# Side-chain replacements in a nanobody against a Flavobacterium PqqD family protein

The target was a PqqD family protein from Flavobacterium.

Target sequence: MKFKITVPAGYQVKNYGNDNLDINVILENKEIFFATLFTTNNIKMLLERDESAFFWAHTMVILKDLKKETIKKFVQEAIDSESLEAIFYKIGNLGQTKGYPSKFEKITDFSNKSE

Starting nanobody, numbered sequentially rather than by an antibody scheme: QVQLQESGGGSVQAGGSLTLSCAASGYTEDILAVGWFRQAPGKENEGVAAIRWRSALTTYADSVKGRFTISRDNAKDTVYLRMNSLKPEDTAIYYCASKLYYNWNSDEYDYWGQGTQVTVSS

The two are predicted to dock like this:
């Protein structure tokens, strides 16, 4: 299944090893999924900052780092193992949600951008 | 559509405290986050704090860390900004705004409240 990844407009990774990032995964069949990616150092920082015994998020994924290669590998693995709906929150479909073109071909893929 | 209504603004002396409320209504299921923003006279709008609708994840501007706390009442679709140790520099119009899970073509939040004035006198 072909897919594309989008991130919030204007996003720049500050520290690949200590950050969090919202992504949408958009499938060729037009389904749109959401998750927030975290590194372990970022979760540790948030727990210490908030002096909290726990951290939680509806659709949290932990990655080694937030490099485009790592993100792409993870999403491909989730699709190949048929785990996307277990890991991500399905938010809708192209043509039914605002903010995206209705055609998959017109979506700009964050994971393939040269930077 | 999401509607947002701020309340709790007012005047206090430096060192005082205020709590702002932001009540969300309408189609709230698409909300990813609610943020507080402020605009002082002659300055650009700046983010103060944000909280996720379904997460413990919060963020704070450096200028308010340790003094302001953002929270959410899960039962009431309401977000609070508890402001302690207020300084004259915190004087501004405070806005709440909501961000959705999609519509990421802009770096701005999607729906905005009308604003509430906070004035901190020395």
């Amino acid at each position: 299944m072909k897919f594309k990844i989008t991130v919030p407009a204007g996003y720049q990774v500050k520290n690949y090893g200590n950050d969090n990032l919202d992504i949408n995964v958009i499938l060729e069949n037009k389904e749109i999924f959401f998750a927030t990616l975290f590194t372990t150092n970022n979760i540790k920082m948030l727990l210490e900052r908030d002096e909290s015994a726990f951290f939680w998020a509806h659709t949290m994924v932990i990655l080694k780092d937030l490099k485009k290669e790592t993100i792409k590998k993870f999403v491909q693995e989730a699709i190949d193992s048929e785990s996307l709906e277990a890991i991500f929150y399905k938010i809708g479909n192209l043509g039914q949600t605002k903010g995206y073109p209705s055609k998959f071909e017109k979506i700009t893929d964050f994971s393939n951008k040269s930077e | 559509q999401v509607q947002l209504q701020e309340s709790g603004g007012g005047s206090v002396q430096a060192g005082g405290s205020l709590t702002l409320s932001c009540a969300a209504s309408g189609y709230t299921e698409d909300i990813l986050a609610v943020g507080w923003f402020r605009q002082a006279p002659g300055k650009e709008n700046e983010g103060v704090a944000a909280i996720r609708w379904r997460s413990a994840l919060t963020t704070y501007a450096d200028s308010v860390k340790g003094r302001f706390t953002i929270s959410r009442d899960n039962a009431k679709d309401t977000v609070y900004l508890r402001m302690n140790s207020l300084k004259p520099e915190d004087t501004a119009i405070y806005y709440c705004a909501s961000k959705l899970y999609y519509n990421w073509n802009s770096d701005e939040y999607d729906y905005w409240g009308q604003g509430t004035q906070v004035t901190v006198s020395s």

All structures and effects of sequence changes described here were predicted by computer, not measured.

## N105H

In CDR3, Asn105 lay against target Gly99 and hydrogen-bonded to its backbone. The bottom line on N105H was that predicted binding was unaffected, so the starting design remained the parent, the best design so far. Histidine made the same contacts, suggesting that either polar side chain could serve.

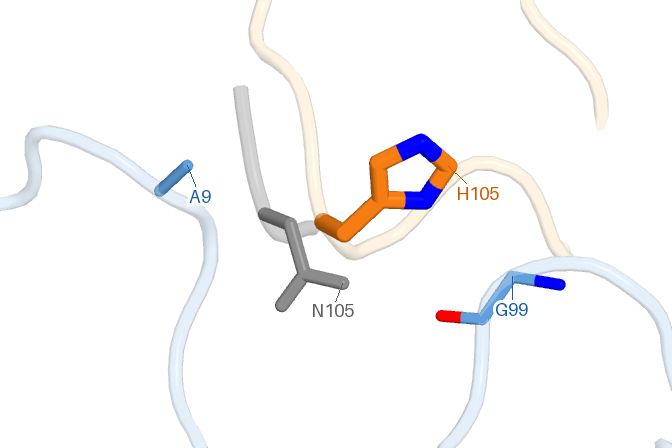
N105H near target Ala9 and Gly99, with the old side chain gray, the new one orange and target residues blue. These views use one predicted model apiece and draw its polar contacts as dashes; the text counts only contacts that most of the models share.

## S55W and N103Q

Ser55 in CDR2 hydrogen-bonded to the backbone of target Trp56 and touched Ala57, while Asn103 in CDR3 rested on target Lys98. Checked in silico, the pair looked like a major downgrade. The variant had no reliable placement on the target. Tryptophan may have been too large for the serine's site, but the replacements were not tested separately.

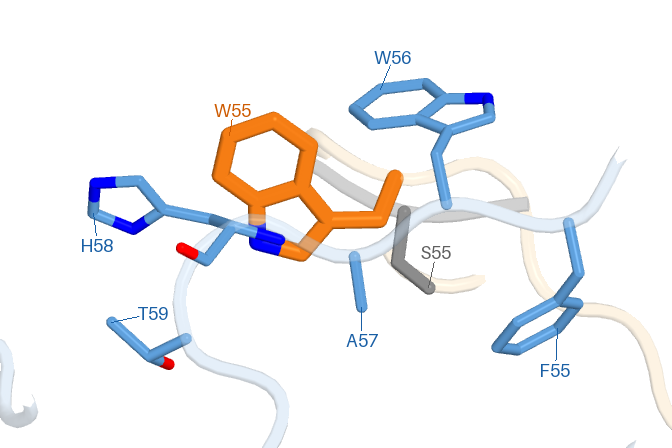
S55W, laid onto the parent's pose, near target Trp56, Ala57 and His58.

## L32H and L57M

Leu32 in CDR1 touched target Phe34, and Leu57 in CDR2 nestled among target Asn20, Phe38, Leu46 and Phe55. Our calculations indicated that these replacements disfavored complex formation. His32 traded Phe34 for a hydrogen bond to target Asp22, Met57 no longer reached Leu46 or Phe55, and binder Tyr101 left target Tyr89. The new polar contact apparently did not repay the lost hydrophobic packing.

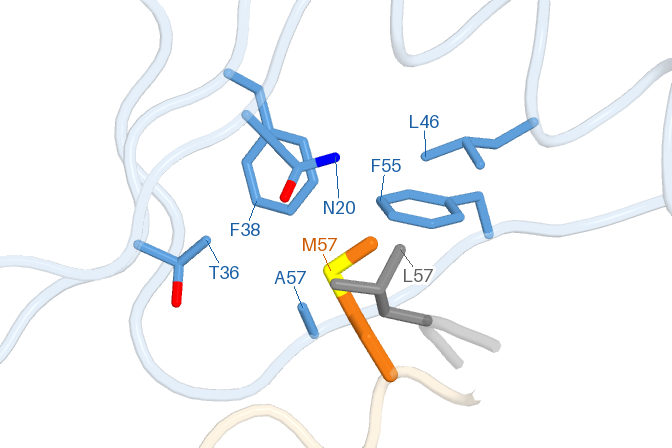
L57M among target Asn20, Phe38, Leu46 and Phe55.

## S55F

Binder Ser55, which bonded to the backbone of target Trp56, became phenylalanine. The upshot was far poorer predicted binding. The ring touched target Thr36 and Ala57 but could not replace the hydroxyl's bond, and binder Ala56 lost its packing and backbone pairing with Trp56. The added bulk probably pried this stretch of CDR2 away.

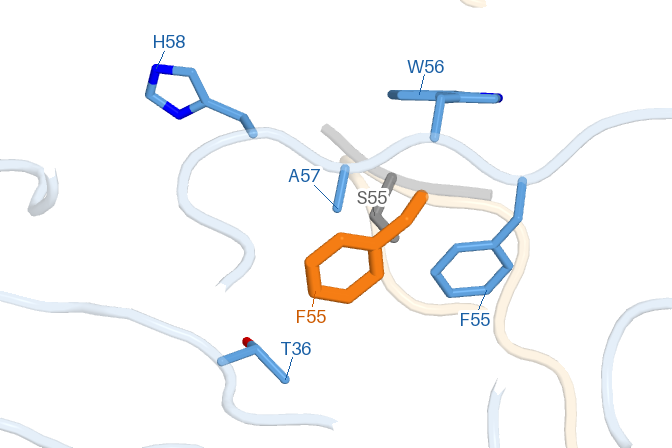
S55F near target Thr36, Trp56 and Ala57.

## Y101R

Tyr101 in CDR3 lay across target Phe34, Tyr89 and Ile91, with its backbone hydrogen-bonded to target Asn24. In silico, Y101R looked like a severe downgrade. Arginine touched and hydrogen-bonded to Tyr89 but gave up the other partners. Binder Trp104 gained a bond to the backbone of target Val7, while binder Asn105 lost its bond to Gly99. A flexible, charged side chain seemed a poor substitute for a ring on this hydrophobic patch.

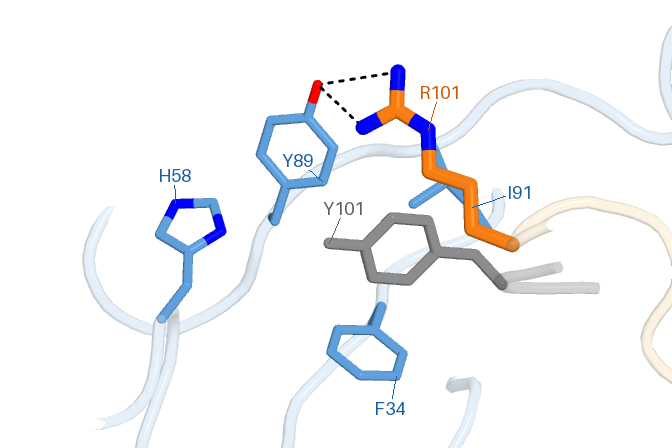
Y101R near target Phe34, Tyr89 and Ile91.

## N103H and D107L

Within CDR3, Asn103 contacted target Lys98 and Asp107 only grazed target Ala9. Our calculations indicated that the pair was neutral toward complex formation, and it was not kept. His103 moved to target Pro8 and Leu107 settled on Ala9, while binder Trp104 lost its contacts with Val7, Pro8 and Ala9. Gains and losses may have canceled.

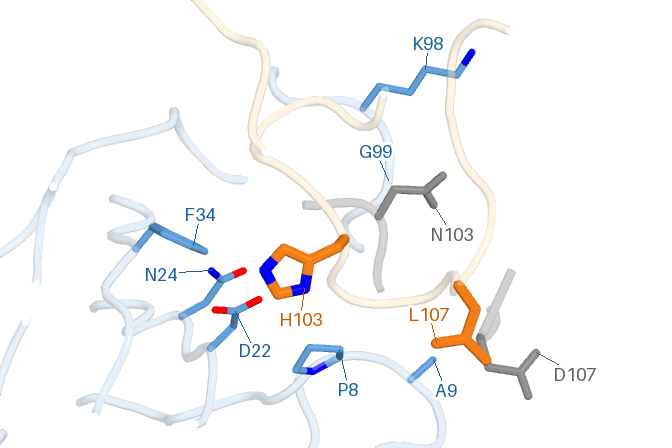
N103H and D107L near target Pro8, Ala9 and Lys98.

## T58E

Thr58 in CDR2 hydrogen-bonded to Arg49, in a target helix, through both backbone and side chain. The bottom line on T58E was much poorer predicted binding, with no dependable pose. Glutamate might seem a natural partner for arginine, but it is longer than threonine, and the neighboring target Asp50 may have repelled it.

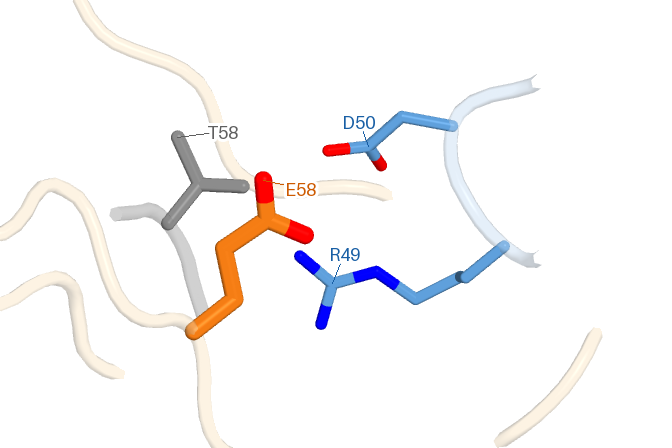
T58E beside target Arg49 and Asp50.

## Y102V

Tyr102 in CDR3 rested against Thr97 and Lys98 in a target loop. When checked in silico, Y102V looked like a large step down. Valine only brushed Lys98 and Gly99. Binder Ala56 also lost its packing on target Trp56, although binder Trp104 gained a bond to the Val7 backbone. Valine was probably too short to cover the loop as the ring had.

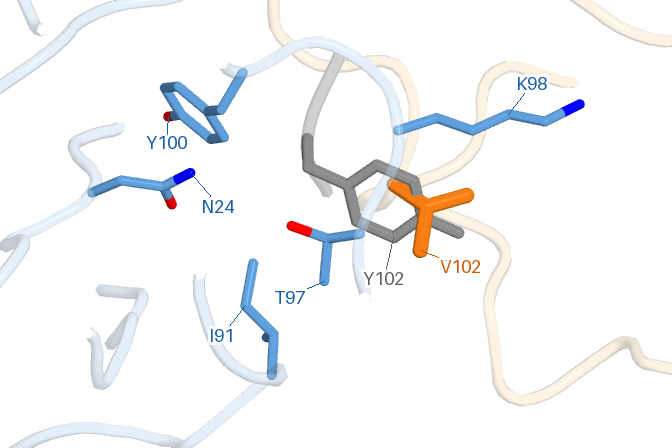
Y102V near target Thr97, Lys98 and Tyr100.

## T58V and Y101P

Binder Thr58 bonded to target Arg49, and binder Tyr101 covered target Phe34, Tyr89 and Ile91. Calculations indicated that the replacements strongly disfavored the complex. Valine, lacking a hydroxyl, kept only the backbone bond to Arg49. Proline, with no ring to extend outward and no amide hydrogen, touched only Ile91 and made no bond to target Asn24. Binder Asn105 again lost Gly99. Either replacement could have been responsible.

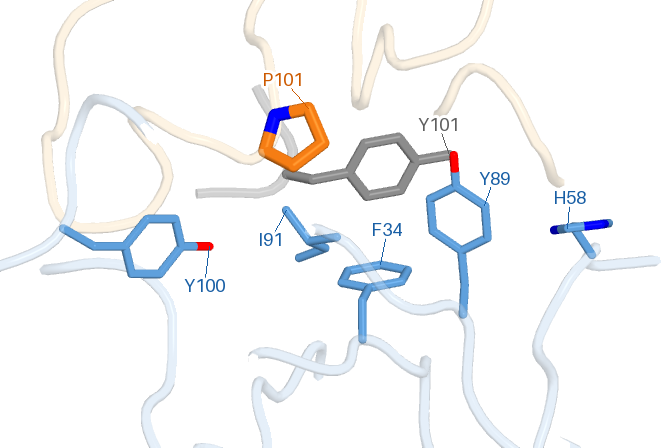
Y101P near target Phe34, Tyr89 and Ile91.

## L100N

Leu100 in CDR3 had no consistent contact with the target. The result of L100N was far poorer predicted binding, and the complex could not be modelled with confidence. Interface contacts did not explain this. The leucine may have supported the shape of CDR3 from within.

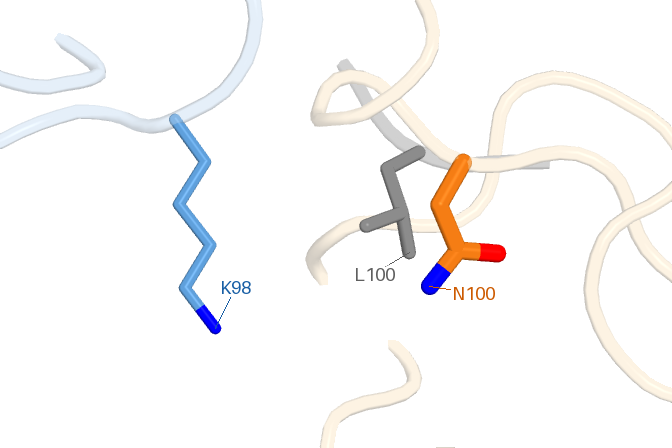
L100N near target Lys98.

## S55Y

Binder Ser55, next to target Trp56 and Ala57, became tyrosine. Examined in silico, the variant looked like a downgrade. Tyrosine touched Ala57 and His58 and hydrogen-bonded to target Thr36 and the His58 backbone. However, binder Arg54 and Ala56 lost their backbone pairing with the target, and Ala56 left target Phe55. The hydroxyl perhaps softened the penalty seen with phenylalanine, but the ring still seemed to displace its neighbors.

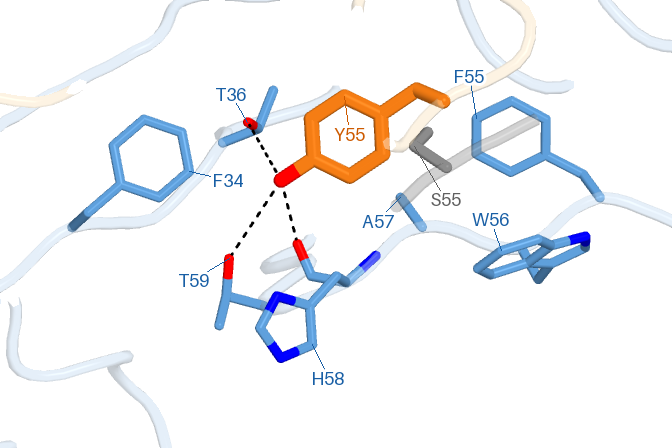
Target Thr36, Trp56, Ala57 and His58 around S55Y.

## S55F and A56P

Binder Ser55 bonded to the target Trp56 backbone, while binder Ala56 touched target Phe55 and Trp56 and paired with that same backbone. Our calculations indicated that this combination heavily disfavored complex formation, leaving no credible pose. Proline cannot donate a backbone hydrogen bond, but S55F had been very damaging alone, so the proline's share was unknown.

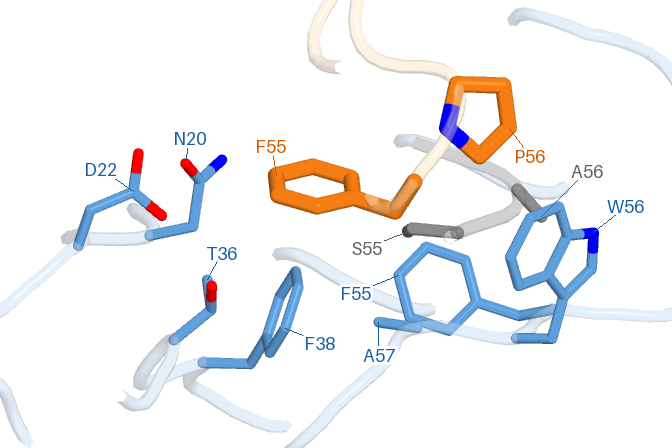
S55F and A56P near target Phe55, Trp56 and Ala57.

## R52L

Arg52 in CDR2 formed a salt bridge with target Asp22 and a hydrogen bond to target Thr36. The bottom line on R52L was much poorer predicted binding, without a trustworthy pose. Leucine could make neither interaction, so the arginine probably anchored CDR2 to these target strands.

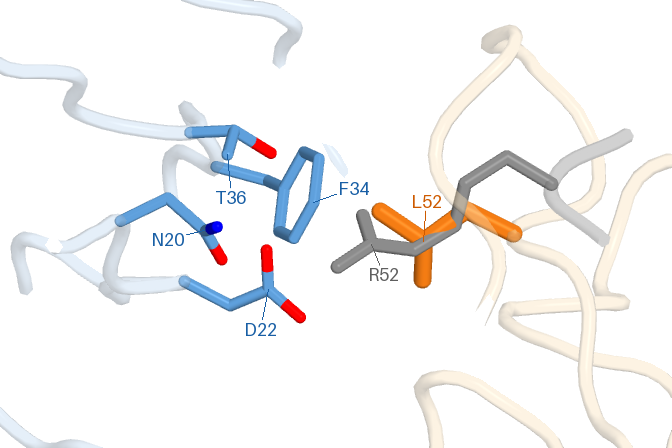
R52L near target Asp22 and Thr36.

## A56G

Binder Ala56 sat against target Phe55 and Trp56, sharing a backbone hydrogen bond with the latter. Checked in silico, A56G looked like a downgrade. Glycine lost these contacts and merely skimmed target Arg49. Nearby contacts reshuffled, with binder Leu57 losing target Phe38 and binder Thr58 losing its backbone bond to Arg49. The methyl group likely both supplied packing and restrained the loop.

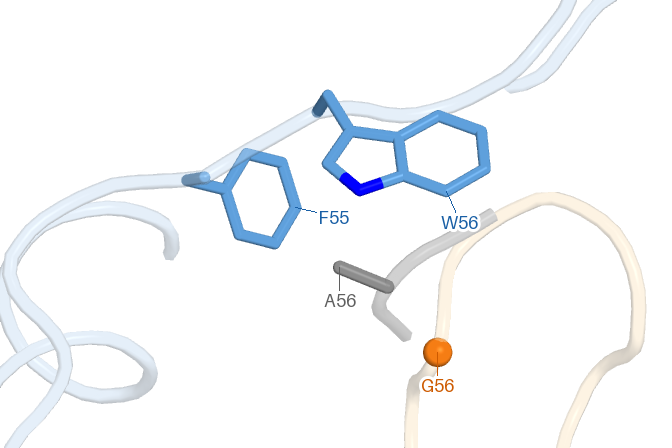
A56G beside target Phe55 and Trp56.

## L32A and Y102N

Binder Leu32 touched target Phe34, and binder Tyr102 lay on target Thr97 and Lys98. By our calculations, the pair strongly disfavored the complex, and no convincing pose emerged. Both replacements removed nonpolar surface. The result agreed with that of Y102V, though it did not isolate either position.

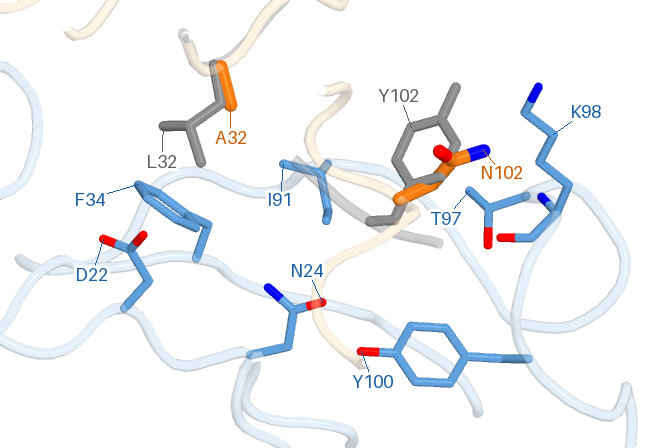
L32A and Y102N, laid onto the parent's pose, near target Phe34, Thr97 and Lys98.

## T58Y and Y101V

Binder Thr58 hydrogen-bonded to target Arg49, while binder Tyr101 spanned target Phe34, Tyr89 and Ile91. The net result was poorer predicted binding. Tyr58 kept the backbone bond to Arg49 and added packing and a hydrogen bond with target Asp50. Val101 retained Phe34 and Ile91 but lost Tyr89 and Asn24. As in every variant at position 101, binder Asn105 lost its bond to Gly99, suggesting that the tyrosine also helped position CDR3.

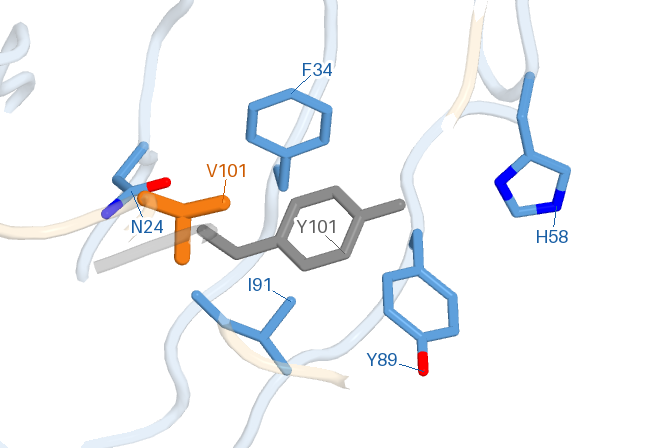
Y101V near target Asn24, Phe34, Tyr89 and Ile91.

## R54K and S55G

In CDR2, Arg54 lay against target His58 and paired with its backbone, and Ser55 bonded to the backbone of target Trp56. Checked in silico, the pair looked like an upgrade, and this variant became the parent.

Lys54 preserved the His58 contacts and added packing on Trp56, while Gly55 made only glancing contact. Binder Thr58 gained a hydrogen bond to target Asp50, and binder Tyr101 gained one to His58. Binder Ala56 lost its packing on Trp56, Tyr102 left target Lys98, and Trp104 lost its backbone bond to target Ala9. Glycine may have let the loop settle where aromatic rings had crowded it, but the credit could not be separated from the lysine's.

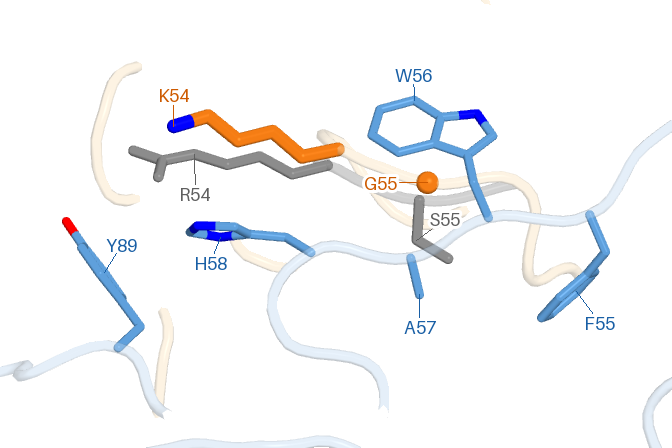
R54K and S55G near target Trp56, Ala57 and His58.

## L57W and D107E

In the new parent, binder Leu57 sat among target Asn20, Phe38, Leu46 and Phe55, and binder Asp107 made no lasting contact. Our calculations indicated that the replacements disfavored complex formation. Trp57 kept leucine's partners and added target Thr36, while Glu107 just grazed target Ala9. Binder Ala56 shifted from target Phe55 to Phe54 and Trp56, and framework Tyr60 left target Arg49. The indole may have overfilled its site, though the glutamate's role was unresolved.

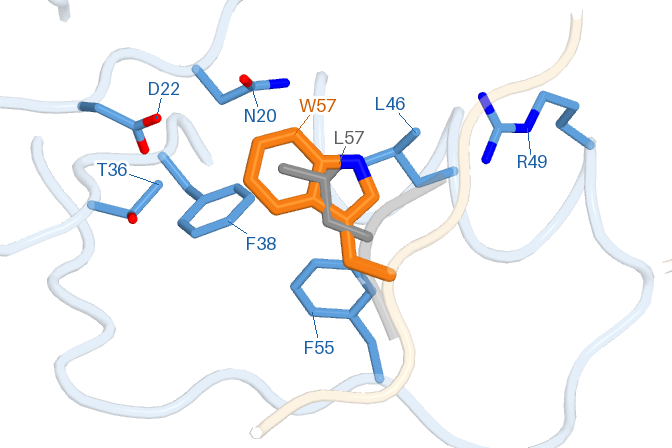
L57W among target Asn20, Thr36, Phe38, Leu46 and Phe55.

## W104S

Trp104 in CDR3 had touched a broad stretch of target in the starting design, but in the current parent it rested only on target Thr6 and Tyr100. The bottom line on W104S was improved predicted binding, and the replacement was kept.

Serine hydrogen-bonded to target Asn24 and touched Phe34. Binder Asn105 gained backbone pairing with target Ala9 and packing on Tyr100, and Asp30 in CDR1 gained a hydrogen bond to target Tyr89. Removing the large ring probably let CDR3 sit closer.

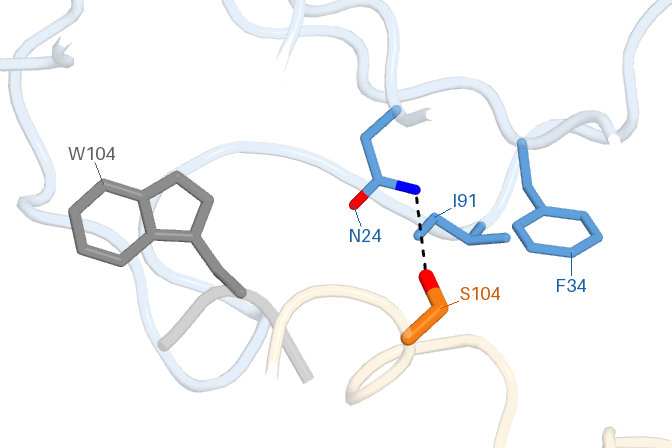
W104S, with the previous binder laid onto the new pose, near target Asn24, Phe34 and Ile91.

## The resulting design and the target's preferences

The best design carried R54K, S55G and W104S. It had a confidently modelled interface and was predicted to bind far better than the starting nanobody.

Final sequence: QVQLQESGGGSVQAGGSLTLSCAASGYTEDILAVGWFRQAPGKENEGVAAIRWKGALTTYADSVKGRFTISRDNAKDTVYLRMNSLKPEDTAIYYCASKLYYNSNSDEYDYWGQGTQVTVSS

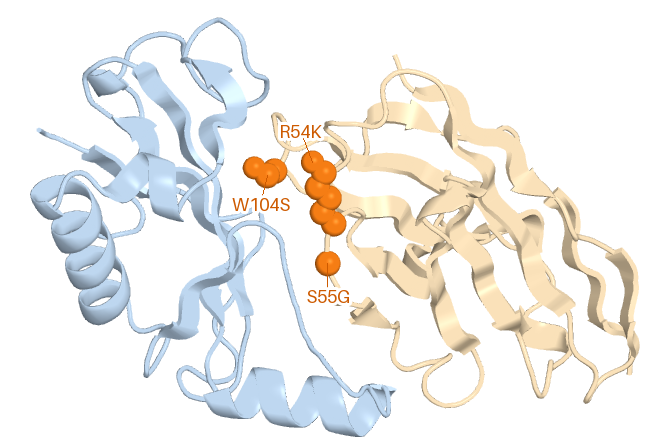
The whole final complex, with the target pale blue, the binder pale orange and side chains that differ from the start as orange spheres.

In CDR2, the predictions favored arginine at 52 for target Asp22 and Thr36, and threonine at 58 for target Arg49 and Asp50. Alanine at 56 and leucine at 57 suited the hydrophobic surface formed by target Phe38, Leu46 and Phe55. Lysine at 54 together with glycine at 55 preserved backbone pairing with target Trp56 and His58.

In CDR3, they favored tyrosine at 101 over target Phe34, Tyr89 and Ile91, and tyrosine at 102 against target Thr97 and Lys98, the latter also forming a salt bridge with binder Asp110. Small, polar serine was preferred at 104 in the improved parent, and either asparagine or histidine served at 105 in the starting design. Leucine was best retained at 100 and, less certainly, at 32.

The predictions argued against aromatic bulk at binder position 55, glycine at 56, glutamate at 58, removing the Arg52 charge and replacing either of those CDR3 tyrosines. New side-chain contacts were generally a poor trade when they came at the expense of a neighbor's backbone hydrogen bonds.